# Side-chain swaps in a minibinder against an AbiEi antitoxin

The target was the AbiEi antitoxin, a transcriptional regulator of a type IV toxin-antitoxin system from the Patescibacteria group.

Target sequence (possibly a single domain): MKYLNLRKLIEGNVFGVLDVVKLFPDEKPEAIRTQLYRLAKRGHIFPIKRGLYCFGKNKIDEFELAGKLYSPSYISLETALNFYGVIPDVPIAVRSVTPITTKKIETDLGDYYYLKIDRKLFFGFSQTPFAIAHKEKALLDYFYLRKVRKVTPEARLQLTDWDWKRYYEYAAVFPGWVRQIKLQ

Starting binder: MFDELGKILKSIRLGLSNMKRKMLMQSKAEEDKKAIEEFYEEEINPLLNPIQENIKAKREAEKREGIQ

This is the structural model for those sequences.
Amino acid sequence: MKYLNLRKLIEGNVFGVLDVVKLFPDEKPEAIRTQLYRLAKRGHIFPIKRGLYCFGKNKIDEFELAGKLYSPSYISLETALNFYGVIPDVPIAVRSVTPITTKKIETDLGDYYYLKIDRKLFFGFSQTPFAIAHKEKALLDYFYLRKVRKVTPEARLQLTDWDWKRYYEYAAVFPGWVRQIKLQ
Amino acid sequence: MFDELGKILKSIRLGLSNMKRKMLMQSKAEEDKKAIEEFYEEEINPLLNPIQENIKAKREAEKREGIQ
Repeated sequence: MKYLNLRKLIEGNVFGVLDVVKLFPDEKPEAIRTQLYRLAKRGHIFPIKRGLYCFGKNKIDEFELAGKLYSPSYISLETALNFYGVIPDVPIAVRSVTPITTKKIETDLGDYYYLKIDRKLFFGFSQTPFAIAHKEKALLDYFYLRKVRKVTPEARLQLTDWDWKRYYEYAAVFPGWVRQIKLQ
Repeated sequence: MFDELGKILKSIRLGLSNMKRKMLMQSKAEEDKKAIEEFYEEEINPLLNPIQENIKAKREAEKREGIQ
């Protein structure tokens, strides 16, 4: 495996060993791990944590990294809600949901939290440019996982250009108490 | 002490990244998007990365020497 071939085939900045194994099926995974280690020692790629690298340390995007650190997952909750402008509060960590297990991953580039959500509720997100819930789903995930029973005026939710059809279609999959939350 | 400084730096980095992402979403021209990305790559992150590495090294030194 040569650096130029690696760079051509990997989309984005952040990649894992498994991403490389899939792209170079004629090479043994052990050999790929050794080659990536050597590329990192030569300064062509940079390790983020065990099994995870980037091409540029100055290009790391926290939302891209979130999906690579723990998969499957998507950004949701306060992080997605702030990203879309639904809430004004800027979270101090990247908040995601996953169908696997609840996990916290601390890195030099920030803290990443993954809350388990029932597999039947693991939907309503896009994969590009990074894995993130649609704003309507992020709010439902927030209500459900934070056990919000009632929205007060102090919440100051900004529902500009809200897709009510999508919201109620997503809500139909959640328990009744979530669907019944009055947004206004 | 350096654990707390590390947490503060992580928060600042995430806030700056959120601002970058919002600016990219609001930009209509590809030239403006490229300039925003280059500013973060060339100016913001090169300032933050060495500070983060220094804080990490000092935290490790504190642990080895038992300084708390």

All structures and binding effects here were computed, and none was measured in an experiment.

## Arg21→Leu

Arg21, on the binder's first helix, formed salt bridges with target Asp61 and Glu62 and lay against Phe63, Phe83 and Phe130. Introducing leucine decreased the predicted affinity, so the starting design stayed the incumbent. The mutant had no reliable bound structure. Leucine might suit the phenylalanines, but it probably could not make up for the lost charge pairing.

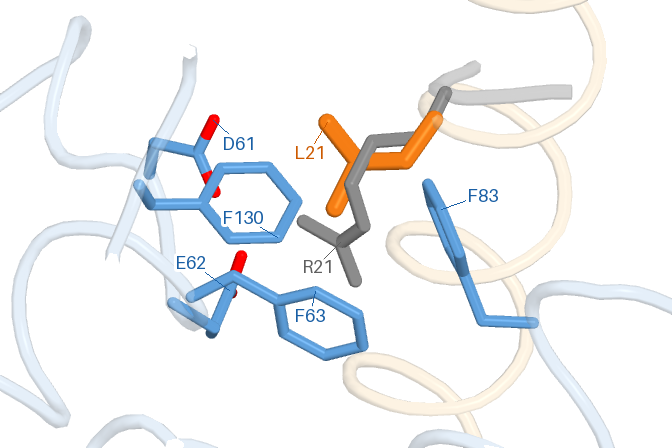
Arg21→Leu beside target Asp61, Glu62, Phe63, Phe83 and Phe130, with the old side chain gray, the new one orange and target residues blue. These views use one predicted model apiece and draw its polar contacts as dashes; the description keeps to bonds found in a majority of the models.

## Lys10→Leu + Lys22→Tyr + Tyr40→Gly

On helix 1, Lys10 paired with target Asp111, hydrogen-bonded to the Thr107 backbone and touched Asp108 and Gly110. Binder Lys22 only grazed target Asn82 and Phe83, as Tyr40 on helix 2 did target Asn58. Relative to the incumbent, these swaps seemed to disfavor complex formation in the model and were dropped. The binding mode was uncertain. Losing the polar contacts of Lys10 may have hurt, but so may putting a flexible glycine in a helix.

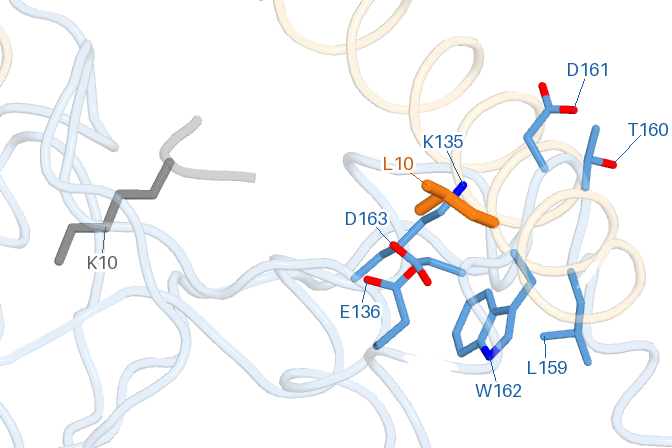
Lys10→Leu overlaid on the incumbent's pose, with target residues including Lys135, Glu136 and Trp162.

## Gln52→Glu

Gln52, on helix 2, rested against target Asp108 and hydrogen-bonded to its backbone. Glutamate was likely a wash for predicted binding and was not kept. It made no lasting contact, while binder Arg13 lost touch with target Leu109, and binder Leu14 with target Ile92 and Ala93. The glutamine's hydrogen bond was apparently dispensable.

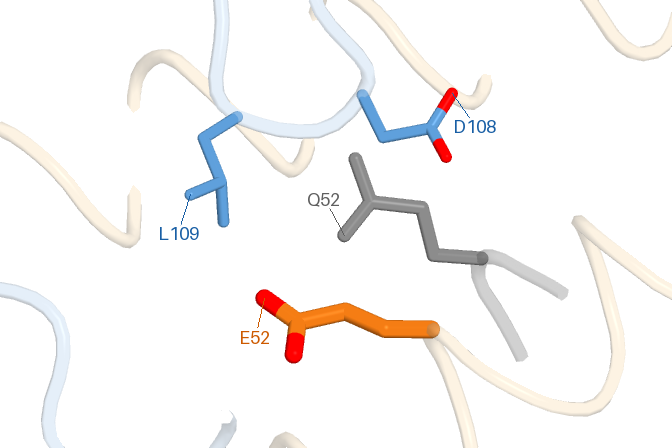
Gln52→Glu with target Asp108 and Leu109.

## Asn18→His + Met25→Arg + Lys56→Arg

On helix 1, Asn18 brushed target Phe63, Asn82 and Val90, and Met25 leaned on target Phe83. Lys56, on helix 2, formed a salt bridge with target Asp108. The prediction for the trio: a worse binder, so the incumbent stood. No new contacts could be assigned reliably. A charged residue may have suited Phe83 less than methionine did, though any of the swaps could have been responsible.

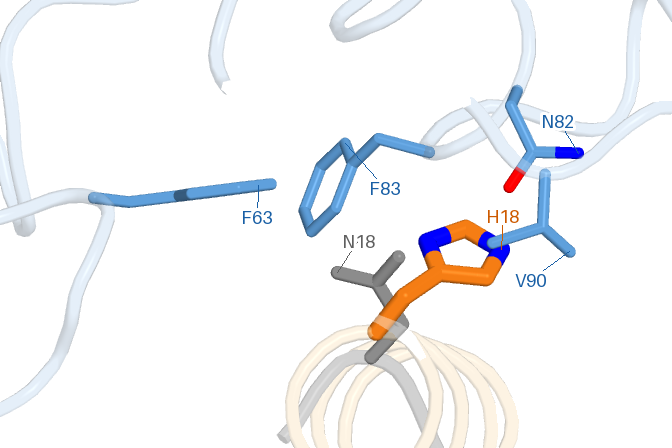
Asn18→His with target Phe63, Asn82, Phe83 and Val90.

## Arg21→Asp

This swap reversed the charge of the arginine that bridged target Asp61 and Glu62. As a variant of the incumbent, it was predicted to be a weaker binder and was discarded. No dependable pose emerged. Aspartate would likely repel the two acids, but since neutral leucine also lost ground, the simplest shared explanation was the missing arginine.

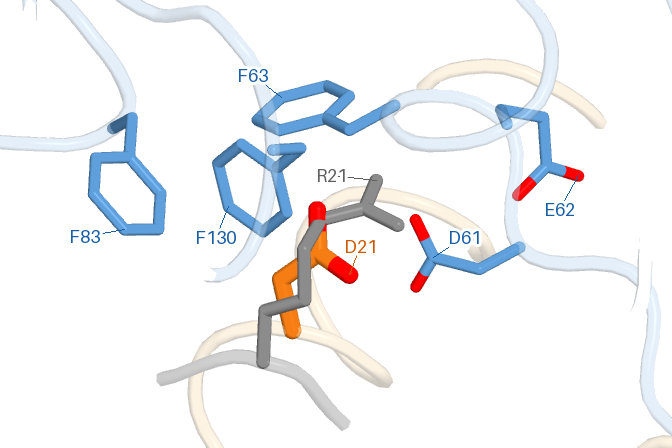
Arg21→Asp overlaid on the incumbent's pose, with target Asp61, Glu62, Phe63, Phe83 and Phe130.

## Met25→Gly

The binder's Met25 had target Phe83 as its partner. With glycine in its place, computed affinity fell, and methionine stayed. The complex was poorly defined. Glycine offers an aromatic ring no side chain and also tends to loosen helices, so either effect could have contributed.

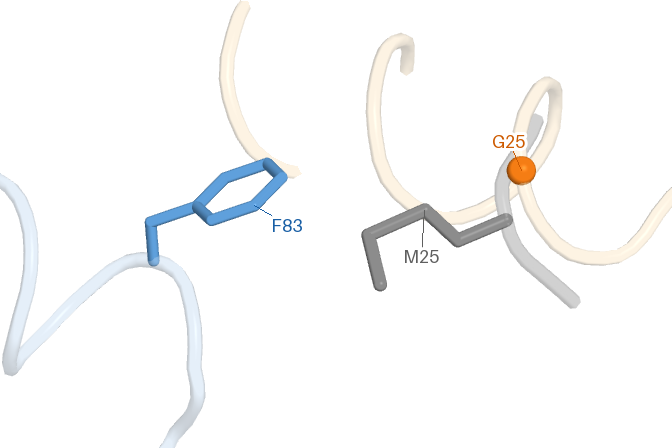
Met25→Gly with target Phe83.

## Gly15→Glu + Asn18→Ser + Gln52→Leu

Gly15, on helix 1, had no stable partner. Binder Asn18 skimmed target Phe63, Asn82 and Val90, and binder Gln52 bonded to the backbone of target Asp108. Introducing the three swaps increased predicted affinity, and this mutant became the incumbent.

Glu15 now lay against target Val90, Ser18 lightly touched target Asn82 and Val90, and Leu52 met target Leu109. Binder Arg13 gained a salt bridge to target Glu62, while binder Leu14 let go of target Val94. Added nonpolar contact and a steadier helix without glycine were both plausible reasons, but no swap could be credited alone.

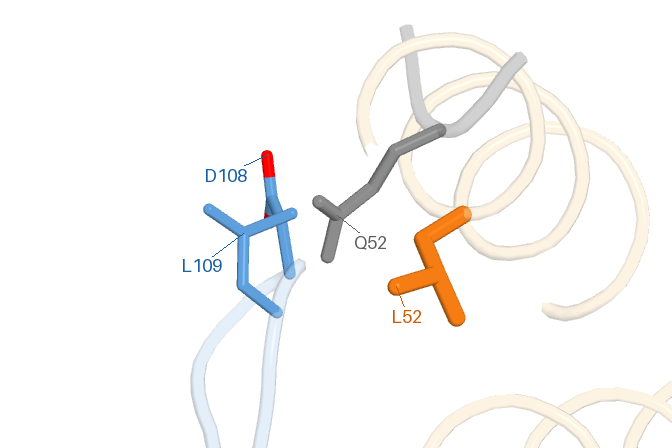
Gln52→Leu with target Asp108 and Leu109.

## Pro46→Leu

Pro46, within helix 2, sat against Asn58 in a target loop. Relative to the new incumbent, leucine seemed to strongly disfavor the modelled complex and was rejected. The mutant could not be placed with confidence. Proline often bends a helix, and this one may have shaped the stretch that presented binder Glu41, Asn45 and Asn49 to that loop.

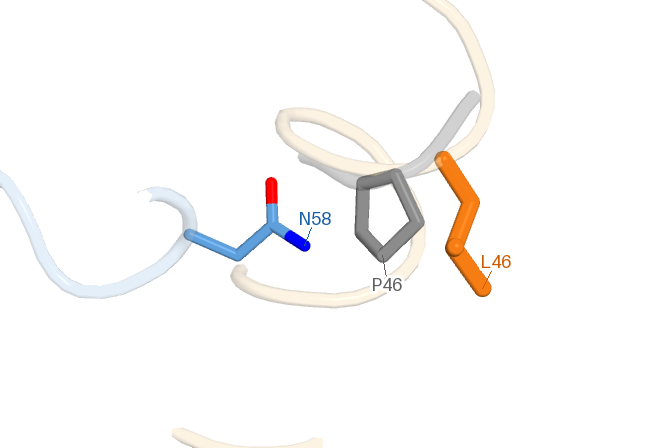
Pro46→Leu overlaid on the incumbent's pose, with target Asn58.

## Ala29→Ser

Ala29 lay in a binder loop, without consistent target contact. Serine was likely an improvement in predicted binding and was carried forward. It made no consistent contact either, so the interface did not explain the gain. A small polar side chain may simply have suited the loop.

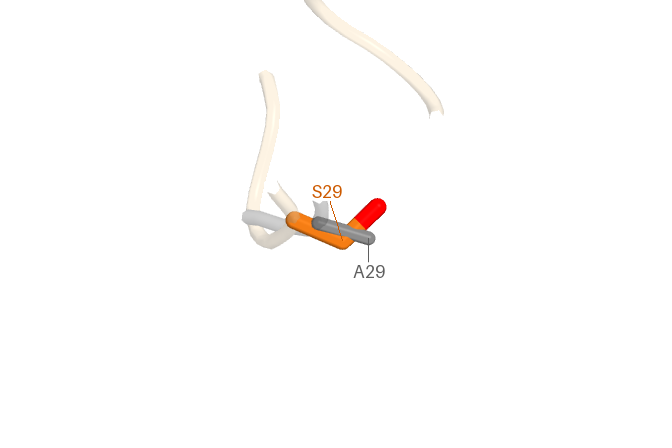
Ala29→Ser, with no target residue near enough to draw.

## Ser11→Lys + Leu14→Lys + Leu52→Lys

On helix 1, Ser11 just reached target Ile92, while Leu14 nestled against target Glu62, Ile92 and Ala93. Binder Leu52 touched target Leu109. The computed verdict on three lysines: a far worse binder, and none was kept. There was no trustworthy structure to inspect. Placing a charge at position 14, against largely nonpolar neighbors, was a reasonable suspect, though it was not tested alone.

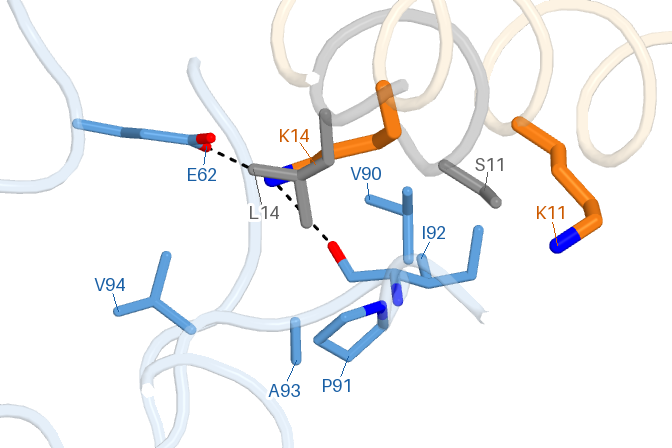
Leu14→Lys + Ser11→Lys with target Glu62 and Val90 through Val94.

## Arg21→Leu + Glu41→Gln + Glu53→Ile

Binder Arg21 still engaged target Asp61, Glu62, Phe63 and Phe83. On helix 2, Glu41 touched target Asn58 and paired with Lys59, while Glu53 grazed target Lys57 and Asp108. As a variant of the incumbent, this was a much weaker binder in the prediction and was set aside. Its contacts were unresolved. Arg21→Leu had already hurt by itself, and neutralizing Glu41 may have compounded the loss of salt bridges.

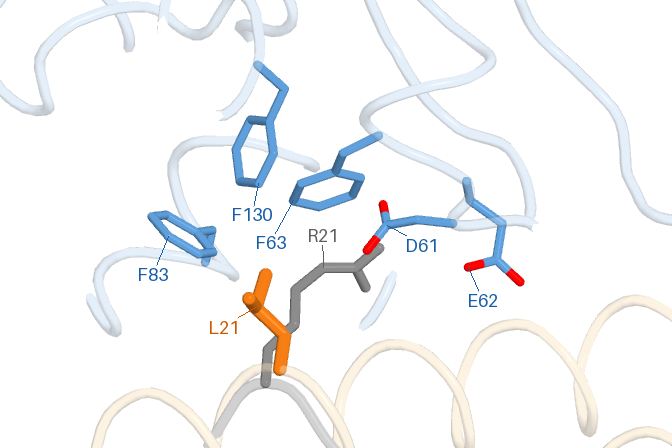
Arg21→Leu overlaid on the incumbent's pose, with target Asp61, Glu62, Phe63, Phe83 and Phe130.

## Ile8→Ala

Ile8, on helix 1, had no regular contact with the target. When it was trimmed to alanine, predicted affinity held steady, and the incumbent was retained. Alanine found no partner either, suggesting that bulk here mattered little.

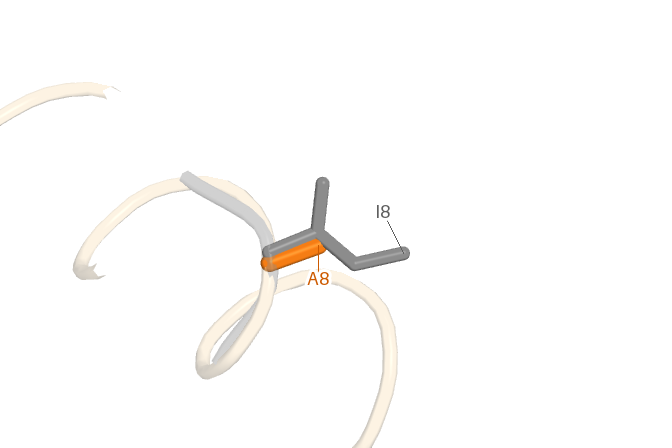
Ile8→Ala, with no target residue within drawing range.

## Lys10→Phe

Binder Lys10 held target Asp111 by a salt bridge and the Thr107 backbone by a hydrogen bond, and touched Gly110. Introducing phenylalanine decreased the computed affinity, so lysine stayed.

The ring lay against target Glu62, Ala93, Val94, Leu109, Gly110 and Tyr112. Binder Ser11, Arg13 and Lys56 picked up contacts with target Ile92, Glu62 and Thr107 respectively, while binder Ser18 lost a hydrogen bond to target Asn82. The broader packing apparently did not repay the lost polar interactions.

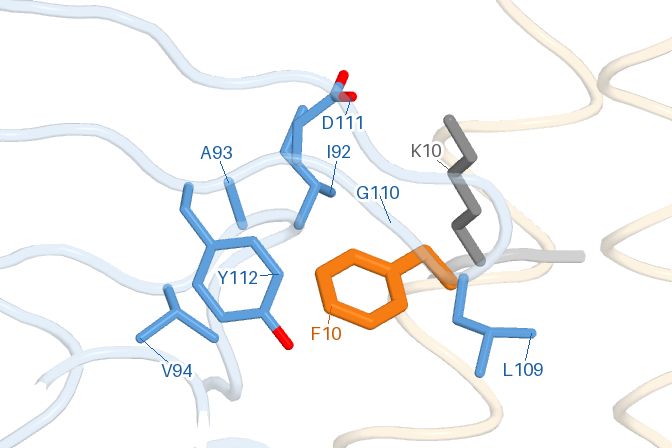
Lys10→Phe with target Ile92 through Val94 and Leu109 through Tyr112.

## Arg13→Tyr + Leu14→Arg + Asn45→His

On helix 1, Arg13 paired with target Glu62, and Leu14 sat against target Glu62, Ile92 and Ala93. Asn45, on helix 2, hydrogen-bonded to the backbone of target Asn58. Relative to the incumbent, the combination seemed to heavily disfavor binding in the model and was dropped. No credible pose was found. As in the triple-lysine mutant, position 14 had become charged, but disturbing the salt bridge or the backbone bond could also have been costly.

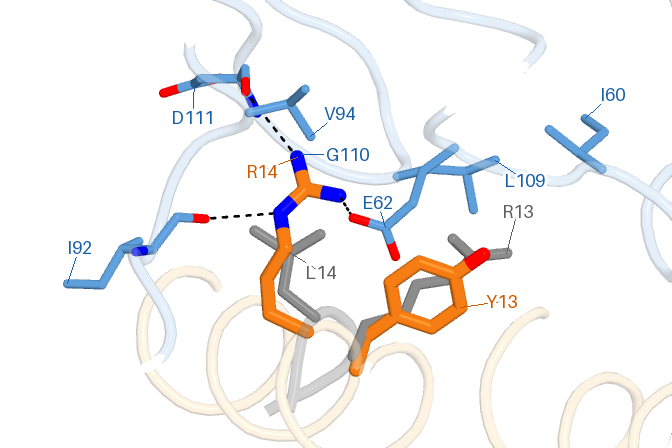
Leu14→Arg + Arg13→Tyr with target residues including Glu62, Ile92, Val94 and Leu109.

## Arg59→Lys

Binder Arg59, far along helix 2, made no persistent target contact. Lysine was likely a wash for computed affinity and was not adopted. It kept the positive charge and likewise had no partner, which probably explained the indifference.

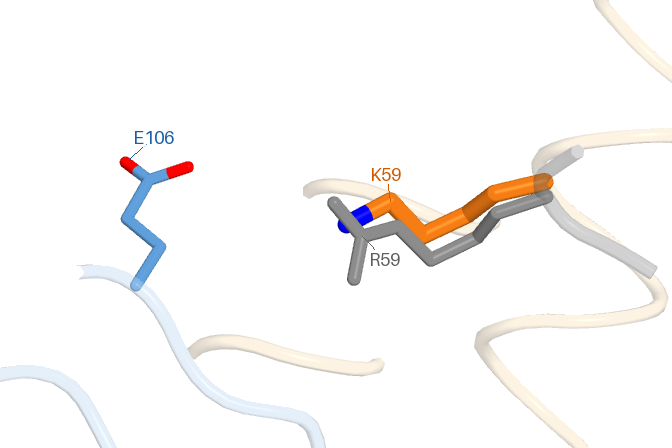
Arg59→Lys with target Glu106.

## Pro50→Ala

Pro50 sat in helix 2 without a steady partner on the target. The prediction for alanine: a better binder, which became the incumbent.

Ala50 did not engage the target either, but contacts shifted elsewhere. Binder Ser18 settled against target Val90, and binder Leu52 moved from target Leu109 to Asp108. Binder Asn49 lost touch with target Leu109, and binder Arg13 lost its bridge to target Glu62. The benefit was probably indirect, perhaps from a more regular helix.

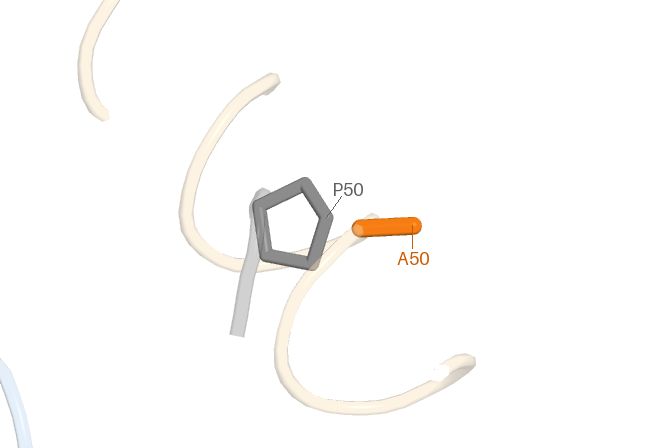
Pro50→Ala, with no target residue close enough to show.

## The best design and what the target favors

The best design carried Gly15→Glu + Asn18→Ser + Ala29→Ser + Pro50→Ala + Gln52→Leu. It was predicted to bind far better than the start, with a confidently modelled interface.

Final sequence: MFDELGKILKSIRLELSSMKRKMLMQSKSEEDKKAIEEFYEEEINPLLNAILENIKAKREAEKREGIQ

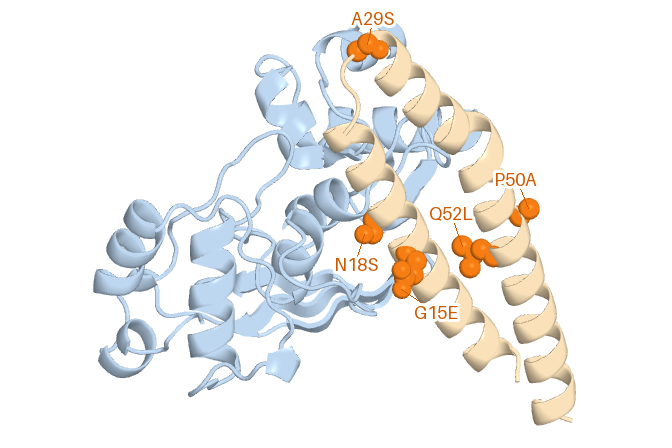
The final complex, with the target pale blue, the binder pale orange and the changed side chains as orange spheres.

On helix 1, the predictions favored long, positive side chains facing the target's acids: Lys10 for target Asp111, and Arg21 for target Asp61 and Glu62 beside Phe63 and Phe83. They also favored Met25 against target Phe83 and, on evidence from combined swaps only, nonpolar Leu14 against target Ile92 and Ala93. Binder Glu15 and Ser18, near target Val90, were supported only as a package with Leu52.

On helix 2, the favored design kept Pro46 and polar Glu41, Asn45 and Asn49 along the target's Lys57 to Lys59 loop, with binder Leu52 and Lys56 meeting target Asp108. Away from direct contact, the predictions preferred Ser29 and Ala50, so the two prolines deserved separate judgments.

The predictions argued against trading the salt bridges at binder positions 10 and 21 for hydrophobic packing, and against aspartate at 21, glycine at 25, leucine at 46 and, less certainly, a positive charge at 14.